Designing a small binder for a ChsH2 zinc ribbon protein

How can a small protein grip a surface that mixes greasy side chains, charged groups and exposed backbone? Covering the greasy parts is favorable, but each polar group buried along the way gives up water and needs a new partner. Here the problem is posed by a ChsH2 rubredoxin-like zinc ribbon domain-containing protein from the Terrabacteria group, and the binder has 75 residues. All structures and binding changes described are a computational model's predictions, not observations.

Target sequence: MTEKKTIAMTNDDGAPLFTWPSENPQLIGAKCKTCGEVVFPKRNQCPICYTETMEEILLSTKGKVYSSAVTFLAPWAGFNKGKVPYEVAHVELPEKVLIPTRTSPDLKTGDISPIPIGATVELVIIEWGDDEKGNTVMMHTFRPVVPRA

Starting binder: MSEKFKKRAEEILEELSRKSPDKKAVRFARRLFRRIQRQYSNFEFQEEVFLPFLKELLLSEAGNPETKVYYNPPQ

Predicted complex (target, then binder):
């Protein structure tokens, strides 16, 4: 019997984007020990000072909406599985890093407005889909802490 | 950052510049692009968020009344 398991979505080099499994998942970024720049996903070279002194850090789970949009345009395959409409946002965390995200919960039919700029949102990990081996791939989202009407 | 992503983003930004009545939208979009370029490490998820956002912004600035997009305009 093959055991099915959940795995965190990875960046292109295979590194997980967030701590998983965990009762309190956190996004995995990096902070430059030389200049203090914070990035997500983590990387080895600082984009500001070009030193290779990045230290892995776990990022805050709440942030503010920097931009948001609801789209009815068909998405690229893989991340949305063809379901429209959906909402995307860039969330700024207290560490001054932008996190690209889909928002949750999924939009309901009817009146669909983007989450307002400056709204406080919190990290929620959801099931995204299966990989080629049948593992469930988990994805980060953010949801407004004050539920939508 | 992939060449394909950068090329697509720049094409949309150029069209936004031509069609937008509001310079604030163009400035915001280019600032956002610069911020994500600094962080990008061949992470397709950034492409699946940034490009749809930018397309909705373009459609909104070109006058499509169905679009729903919010951004923090520059001062």
């Amino acid at each position: 019997m093959t055991e099915k398991k959940t795995i965190a979505m990875t960046n292109d080099d295979g590194a997980p984007l967030f701590t998983w499994p965990s009762e309190n998942p956190q996004l995995i970024g990096a902070k430059c020990k030389t200049c203090g720049e914070v990035v997500f996903p983590k990387r080895n070279q600082c984009p500001i000072c070009y030193t290779e002194t990045m230290e892995e850090i776990l990022l805050s789970t709440k942030g503010k909406v920097y931009s948001s949009a609801v789209t009815f345009l068909a998405p690229w395959a893989g991340f949305n599985k063809g379901k429209v409409p959906y909402e995307v946002a860039h969330v700024e965390l207290p560490e001054k890093v932008l996190i690209p995200t889909r928002t949750s919960p999924d939009l309901k039919t009817g009146d669909i407005s983007p989450i307002p700029i400056g709204a406080t949102v919190e990290l929620v990990i959801i099931e995204w889909g299966d990989d080629e081996k049948g593992n469930t791939v988990m994805m980060h989202t953010f949801r407004p802490v004050v539920p939508r009407a | 950052m992939s060449e394909k992503f950068k090329k697509r983003a720049e094409e949309i930004l150029e069209e936004l510049s031509r069609k937008s009545p509001d310079k604030k939208a163009v400035r915001f979009a280019r600032r956002l692009f610069r911020r994500i370029q600094r962080q990008y490490s061949n992470f397709e998820f950034q492409e699946e968020v940034f490009l749809p956002f930018l397309k909705e912004l373009l459609l909104s600035e070109a006058g499509n009344p169905e679009t729903k997009v919010y951004y923090n305009p520059p001062q």

The binder meets the target with its second and third helices, the loop between them and a short strand. Each design is made from, and compared with, the best one so far, called the template. Substitutions are always in the binder.

What happens with Phe28 to Gln, Arg35 to Gln and Phe53 to Leu? Prediction: this design comes out far behind, with no reliable bound structure. In the template's second helix, Phe28 rests on target Tyr66 and Ser67, and Arg35 forms a salt bridge with target Glu92. Phe53, in the third helix, covers target Ser67 to Ala69 and His90. Removing two rings and a charge together probably costs too much.

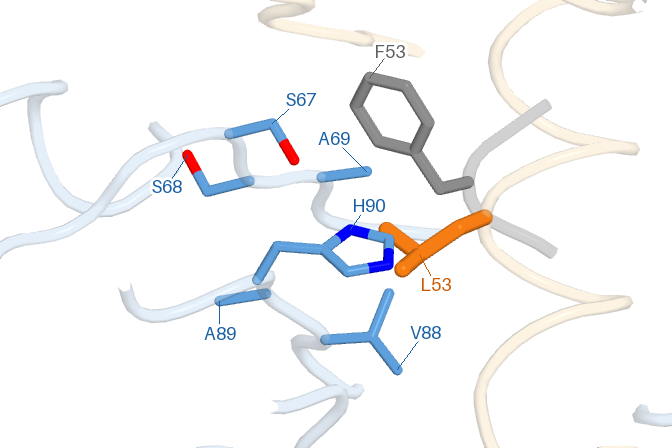
Phe53 to Leu near target Ser67, Ala69 and His90, with the old side chain gray, the new one orange and the target blue. Each close-up shows one of several predicted models, with close polar atoms joined by dashes; the description keeps to bonds found in a majority of the models.

How do the loop substitutions Tyr40 to Asn, Ser41 to Pro and Tyr71 to Phe fare? Prediction: the modelled interaction gets stronger, and all three enter the template. Tyr40 only grazed the target, whereas Asn40 hydrogen-bonds to the backbone of target Phe40 and Leu98. Pro41 lies against target Arg43 and may stiffen the loop, while position 71 stays peripheral. Nearby, binder Arg38 and Gln39 gain polar contacts with target Glu37. A better-seated loop is a plausible reason, though no substitution is tested alone.

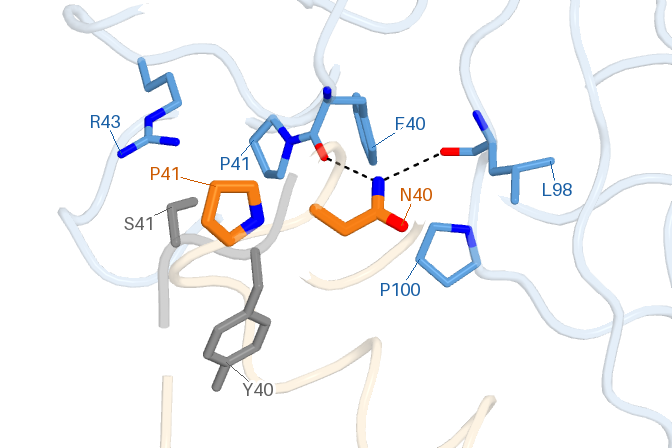
Tyr40 to Asn and Ser41 to Pro beside target Phe40, Arg43 and Leu98.

What about Asn40 to Leu, Glu48 to Arg and Lys68 to Leu? Prediction: binding is greatly reduced. Leu40 still touches the target but cannot make the amide's hydrogen bonds. Glu48, in the third helix, bonded to the backbone of target Trp76 and Ala77, whereas Arg48 merely leans on Trp76. Leu68 keeps the strand's backbone pairing with target Val70 but loses a salt bridge to target Asp111. Packing seems a poor replacement for these polar contacts.

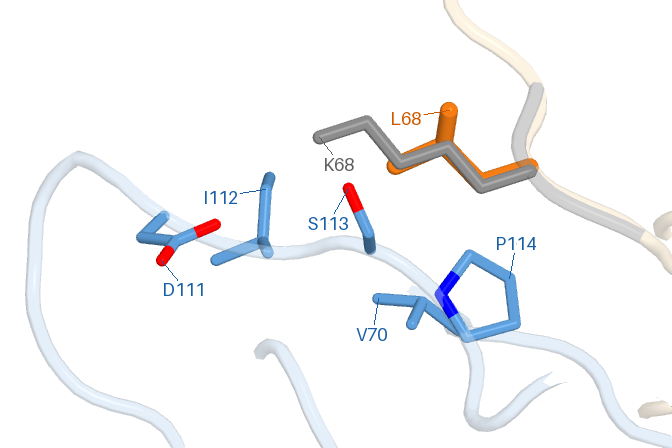
Lys68 to Leu near target Val70, Asp111 and Pro114.

Where do Phe28 to Val, Phe43 to Tyr and Asn72 to Gly lead? Prediction: the design comes out behind. Val28 no longer reaches target Tyr66 and Ser67, and Gly72 largely lets go of target Ile117. In the central loop, Tyr43 keeps the ring's packing and adds a hydrogen bond to target His140, but its backbone bond to target Asp12 disappears. The losses apparently outweigh the gain.

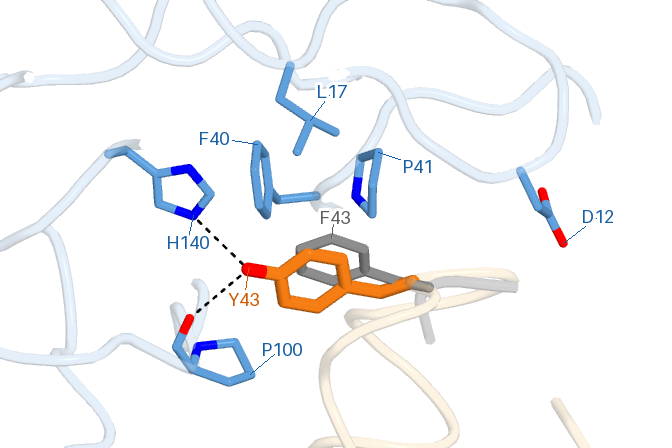
Phe43 to Tyr among target Asp12, Leu17, Phe40 and His140.

Suppose the substitutions are Leu51 to Ser, Phe53 to Ser and Lys68 to Tyr? Prediction: the design is far less likely to bind, and the model cannot place it with confidence. Leu51 packed against target Trp76, and Phe53 against target Ser67 to Ala69. Small, polar serines would leave both patches poorly covered, and tyrosine lacks the charge of Lys68.

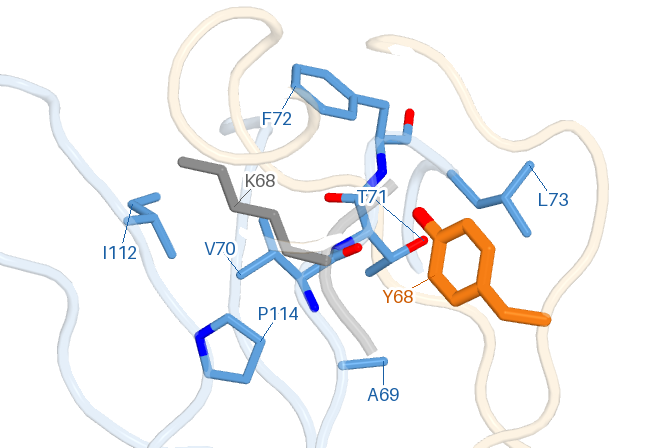
Lys68 to Tyr, overlaid on the template's pose, near target Val70, Ile112 and Pro114.

What follows from Asn40 to Tyr, Asn42 to Lys and Pro52 to Leu? Prediction: the interaction gets much weaker, and no dependable complex emerges. Tyrosine probably cannot reproduce the short-range backbone bonds of Asn40. Asn42 lay against target Asp12 and Pro52 against target Thr71, and replacing them may also reshape the loop and third helix.

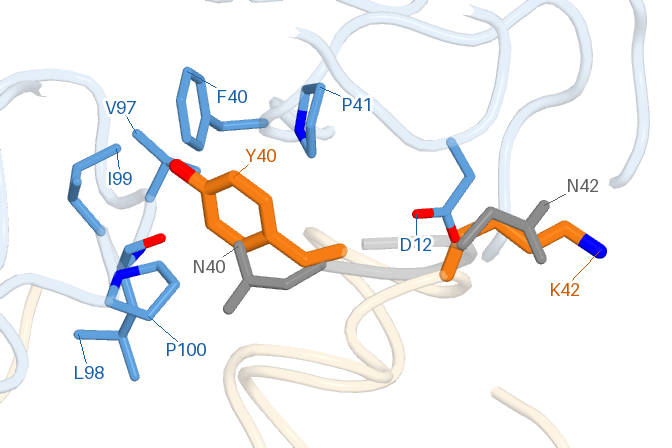
Asn40 to Tyr and Asn42 to Lys, overlaid on the template's pose, near target Asp12, Phe40 and Leu98.

What is the effect of Leu32 to Ile, Glu48 to Lys and Phe53 to Leu? Prediction: binding is reduced. Ile32 preserves packing on target Tyr66 and His90, but Leu53 loses target Ser67. Lys48 touches only target Phe79, giving up the bonds to Trp76 and Ala77. Arginine lost these too, suggesting that this target loop wants a hydrogen-bond acceptor for its backbone NH groups.

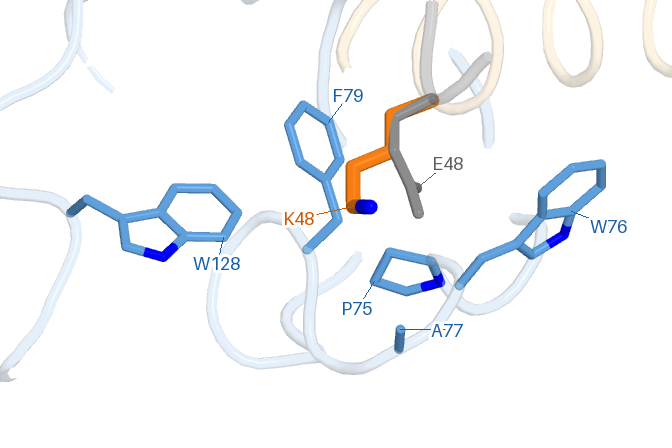
Glu48 to Lys beside target Trp76, Ala77 and Phe79.

How does the binder respond to Leu32 to His, Arg35 to Phe and Lys68 to Val? Prediction: it falls far behind, with its placement uncertain. Histidine puts a polar ring where Leu32 packed. Phenylalanine can neither pair with target Glu92 nor bond to the backbone of target Lys96 as Arg35 did, and Val68 removes another positive charge. Any of these could contribute.

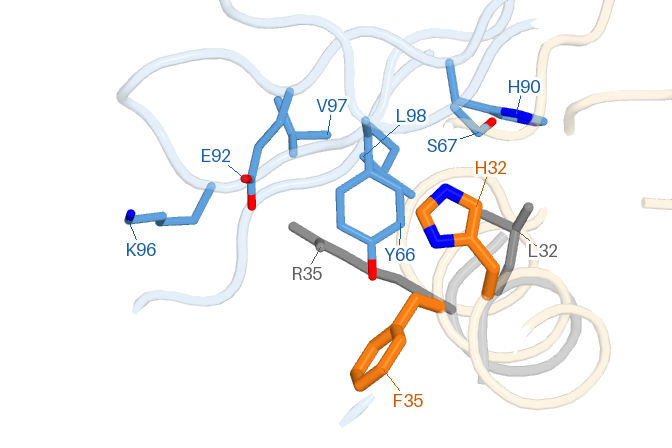
Arg35 to Phe and Leu32 to His, overlaid on the template's pose, near target Tyr66, His90 and Glu92.

What comes of Phe43 to Leu, Val49 to Ala and Tyr70 to Lys? Prediction: the modelled interaction gets weaker. Leu43 keeps its packing partners but loses the backbone bond to target Asp12. On the strand, Lys70 stays paired with target Ser68 while shedding target Ile115 and Pro116. In the third helix, Val49 nestled among target Val88, His90, Pro100 and Thr101, and alanine reaches only Pro100, probably leaving a gap.

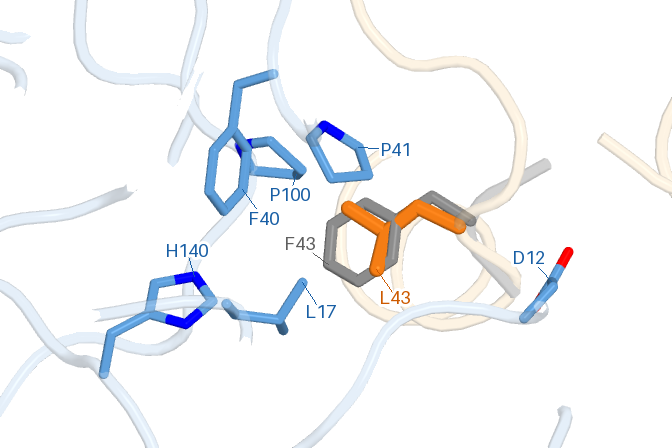
Phe43 to Leu among target Leu17, Phe40, Pro41 and Pro100.

And Asn42 to Ser, Val49 to Pro and Tyr70 to Lys? Prediction: binding is sharply reduced, with no trustworthy arrangement of the chains. Proline lacks the backbone NH that a helix relies on, so it may distort the segment that Val49 anchors. The shorter side chain at 42 and the lost ring at 70 could add to the cost.

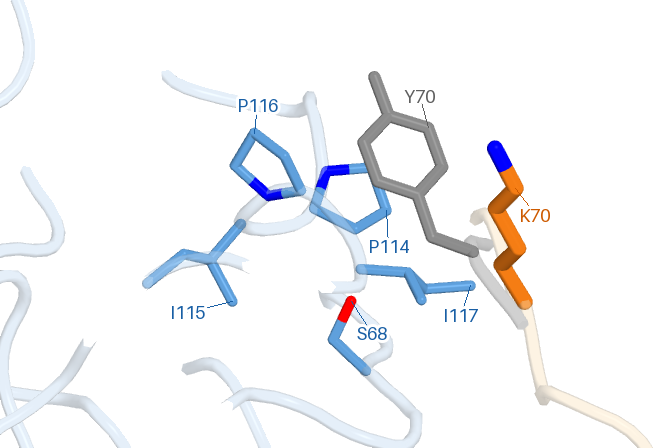
Tyr70 to Lys near target Ser68, Pro114 and Ile117.

What do Phe43 to Leu, Leu51 to Ile and Phe71 to Tyr do together? Prediction: binding is essentially unchanged, so the template stays. Leu43 again packs on target Leu17, Phe40, Pro41 and Pro100, Ile51 slips away from target Trp76, and Tyr71 remains at the margin. Leucine thus appears adequate at 43, which makes it an unlikely cause of the earlier drop alongside Ala49.

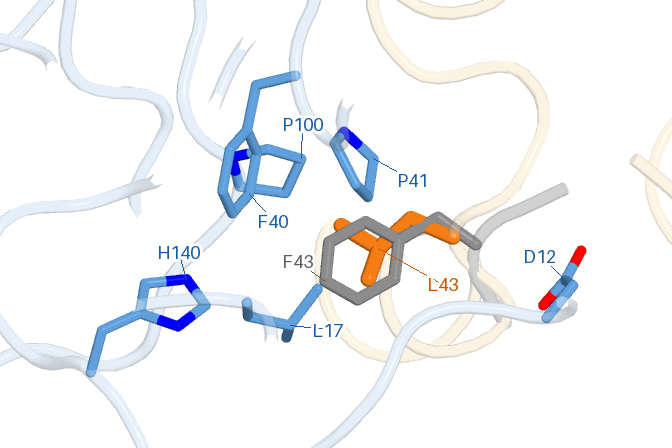
Phe43 to Leu near target Leu17, Phe40 and Pro100.

What if the design carries Glu48 to Gln, Phe50 to Asn and Lys68 to Tyr? Prediction: it is much less likely to bind, and the model settles on no convincing complex. Neutral glutamine should accept backbone hydrogen bonds less strongly than glutamate. Asn50 removes a ring from target His90, and Tyr68 again gives up the lysine's charge. Their separate costs are unknown.

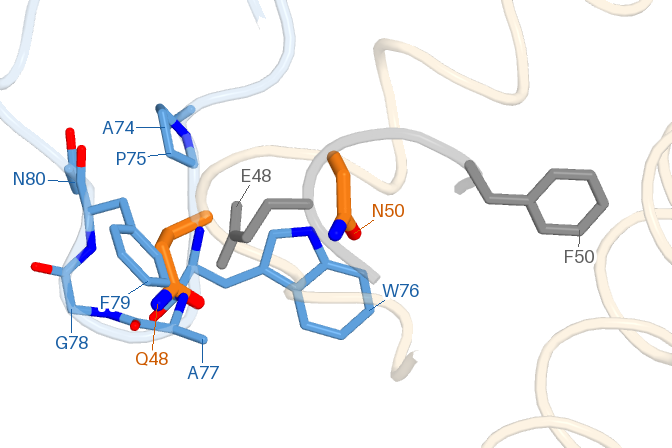
Glu48 to Gln and Phe50 to Asn, overlaid on the template's pose, with target Trp76, Ala77 and Phe79.

How do Arg35 to His, Lys68 to His and Asn72 to Ile compare? Prediction: they leave the design far behind, without a well-defined bound position. Histidine is short and mostly uncharged, so it is unlikely to sustain the salt bridges to target Glu92 and Asp111. The effect of Ile72, where asparagine touched target Ile117, is unclear.

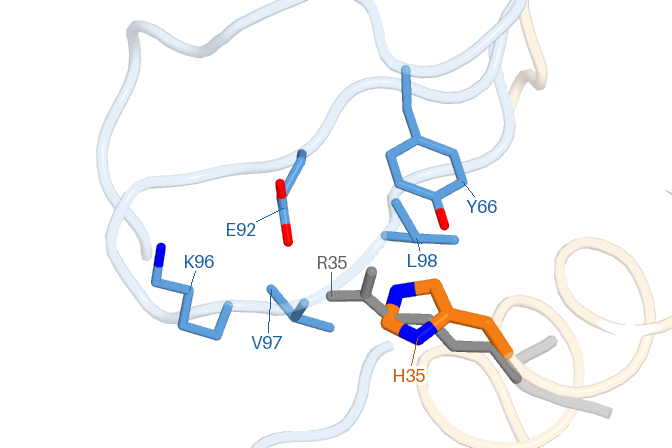
Arg35 to His, overlaid on the template's pose, near target Glu92, Lys96 and Leu98.

What results from Lys55 to Ile, Thr67 to Ala and Tyr70 to Lys? Prediction: the design comes out ahead and becomes the template. Ile55, in the third helix, packs on target Leu73 as lysine did, perhaps offering a better nonpolar match. Position 67 has no lasting target contact either way. Lys70 keeps the backbone pairing with target Ser68 but covers less surface than tyrosine. The contacts do not clearly explain the gain. They do show that the ring at 70 can go, pointing to Val49 in the earlier designs with Lys70.

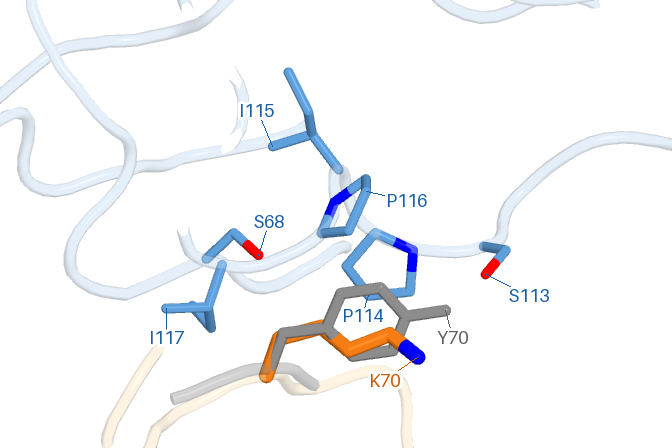
Tyr70 to Lys beside target Ser68 and Pro114 to Ile117.

What happens with Arg35 to Met, Asn40 to Asp and Phe53 to Leu? Prediction: the interaction weakens greatly, and the docking becomes unreliable. Methionine offers length without charge to target Glu92. Aspartate matches asparagine's shape but cannot donate side-chain hydrogen bonds, which may matter against the target backbone. Leu53 also shrinks the helix's packing surface.

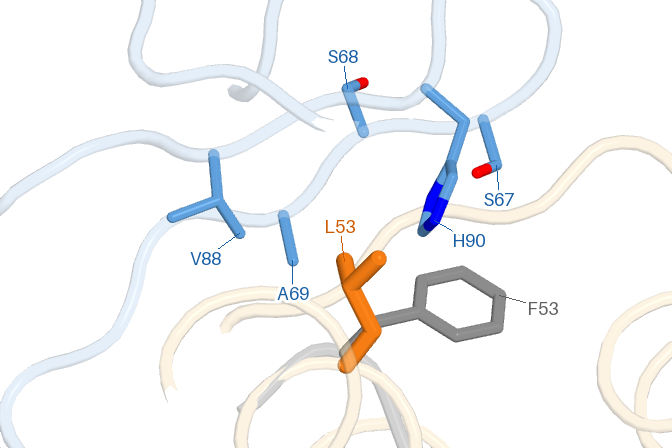
Phe53 to Leu near target Ser67, Ala69 and His90.

What about Arg35 to Tyr, Glu44 to Asp and Lys70 to Arg? Prediction: binding is heavily reduced, with no credible complex. Asp44 keeps a negative charge near target Asp12, and Arg70 keeps the strand's positive one. The lost salt bridge at 35 is the likeliest cause, although even mild substitutions cannot be cleared here.

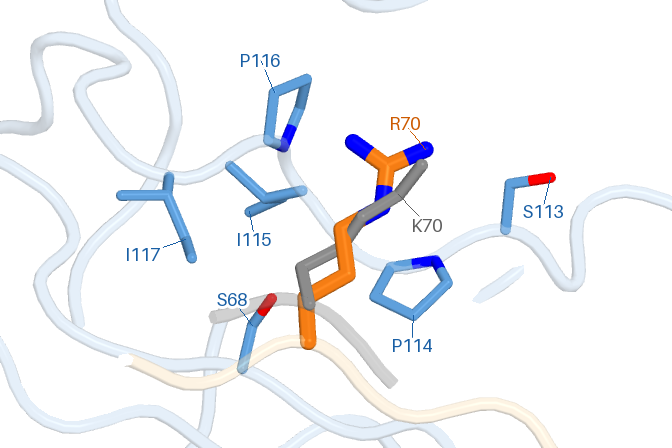
Lys70 to Arg near target Ser68, Pro114 and Ile117.

Where do Ile36 to Tyr, Asn40 to Val and Lys70 to Ser leave the binder? Prediction: it comes out far behind. In the second helix, Ile36 hardly reached the target, and Tyr36 gains a hydrogen bond to target His90. However, Val40 loses its bonds to the target backbone, binder Phe43 leaves target Leu17 and Phe40, and Ser70 loses target Ile117. The central loop seems to come partly unseated.

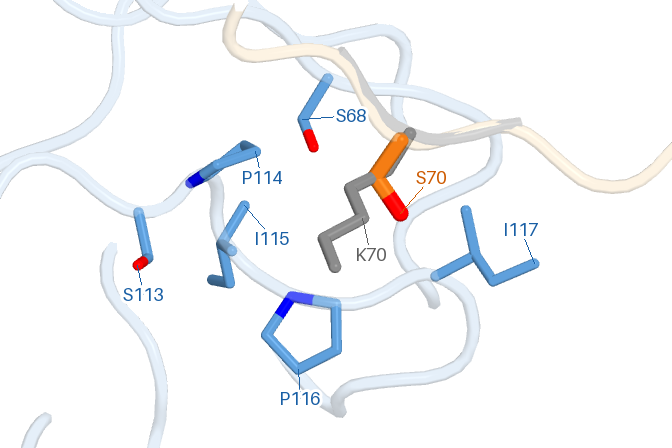
Lys70 to Ser near target Ser68, Pro114 and Ile117.

How do Arg35 to Lys, Glu56 to Val and Phe71 to Gly fare? Prediction: the modelled interaction gets weaker. Lys35 packs on target Tyr66 and Leu98 but bonds to neither Glu92 nor Lys96, suggesting that arginine's reach and forked tip matter as well as its charge. Val56, in the third helix, keeps target Ala69 and trades Val70 for Thr71, while Gly71 gives up an already faint contact.

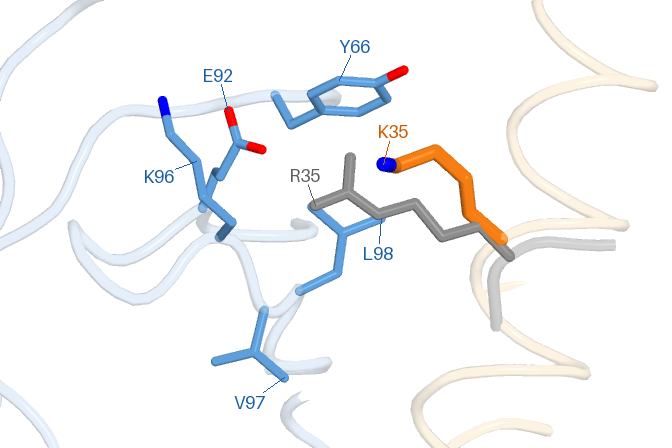
Arg35 to Lys near target Tyr66, Glu92, Lys96 and Leu98.

The best design overall carries Tyr40 to Asn, Ser41 to Pro, Lys55 to Ile, Thr67 to Ala, Tyr70 to Lys and Tyr71 to Phe. Its predicted binding is improved over the start, and its interface is modelled with confidence.

Final binder: MSEKFKKRAEEILEELSRKSPDKKAVRFARRLFRRIQRQNPNFEFQEEVFLPFLIELLLSEAGNPEAKVKFNPPQ

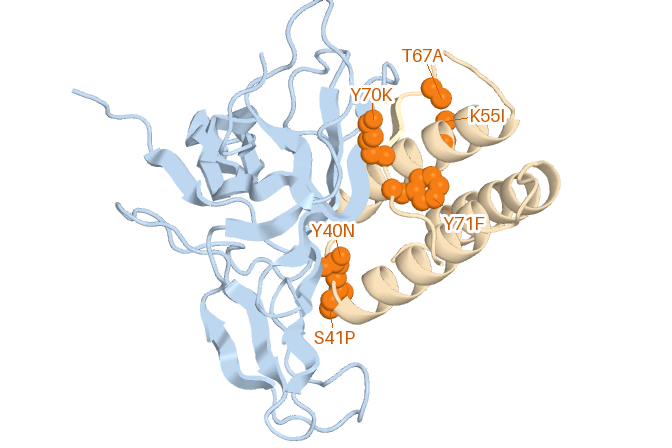
The final complex, with the target pale blue, the binder pale orange and side chains that differ from the start as orange spheres.

What does this target want? Since substitutions come in groups, the lessons for single positions are inferences. The predictions favor precisely placed polar groups on the binder: Arg35 for target Glu92, Asn40 for the backbone of target Phe40 and Leu98, and Glu48 for the backbone of target Trp76 and Ala77. They also favor nonpolar packing from binder Phe28, Leu32, Val49, Phe50 and Phe53 across the target strands bearing Tyr66 and His90, with phenylalanine or leucine at binder position 43.

The binder's strand should pair with target Ser68 and Val70. Lysine is preferred at its position 68, although the final model lacks the salt bridge to target Asp111, and position 70 needs no ring. The predictions argue against replacing the polar anchors, even with close relatives, and against shrinking the central nonpolar side chains, putting a positive charge at 48 or placing proline at 49.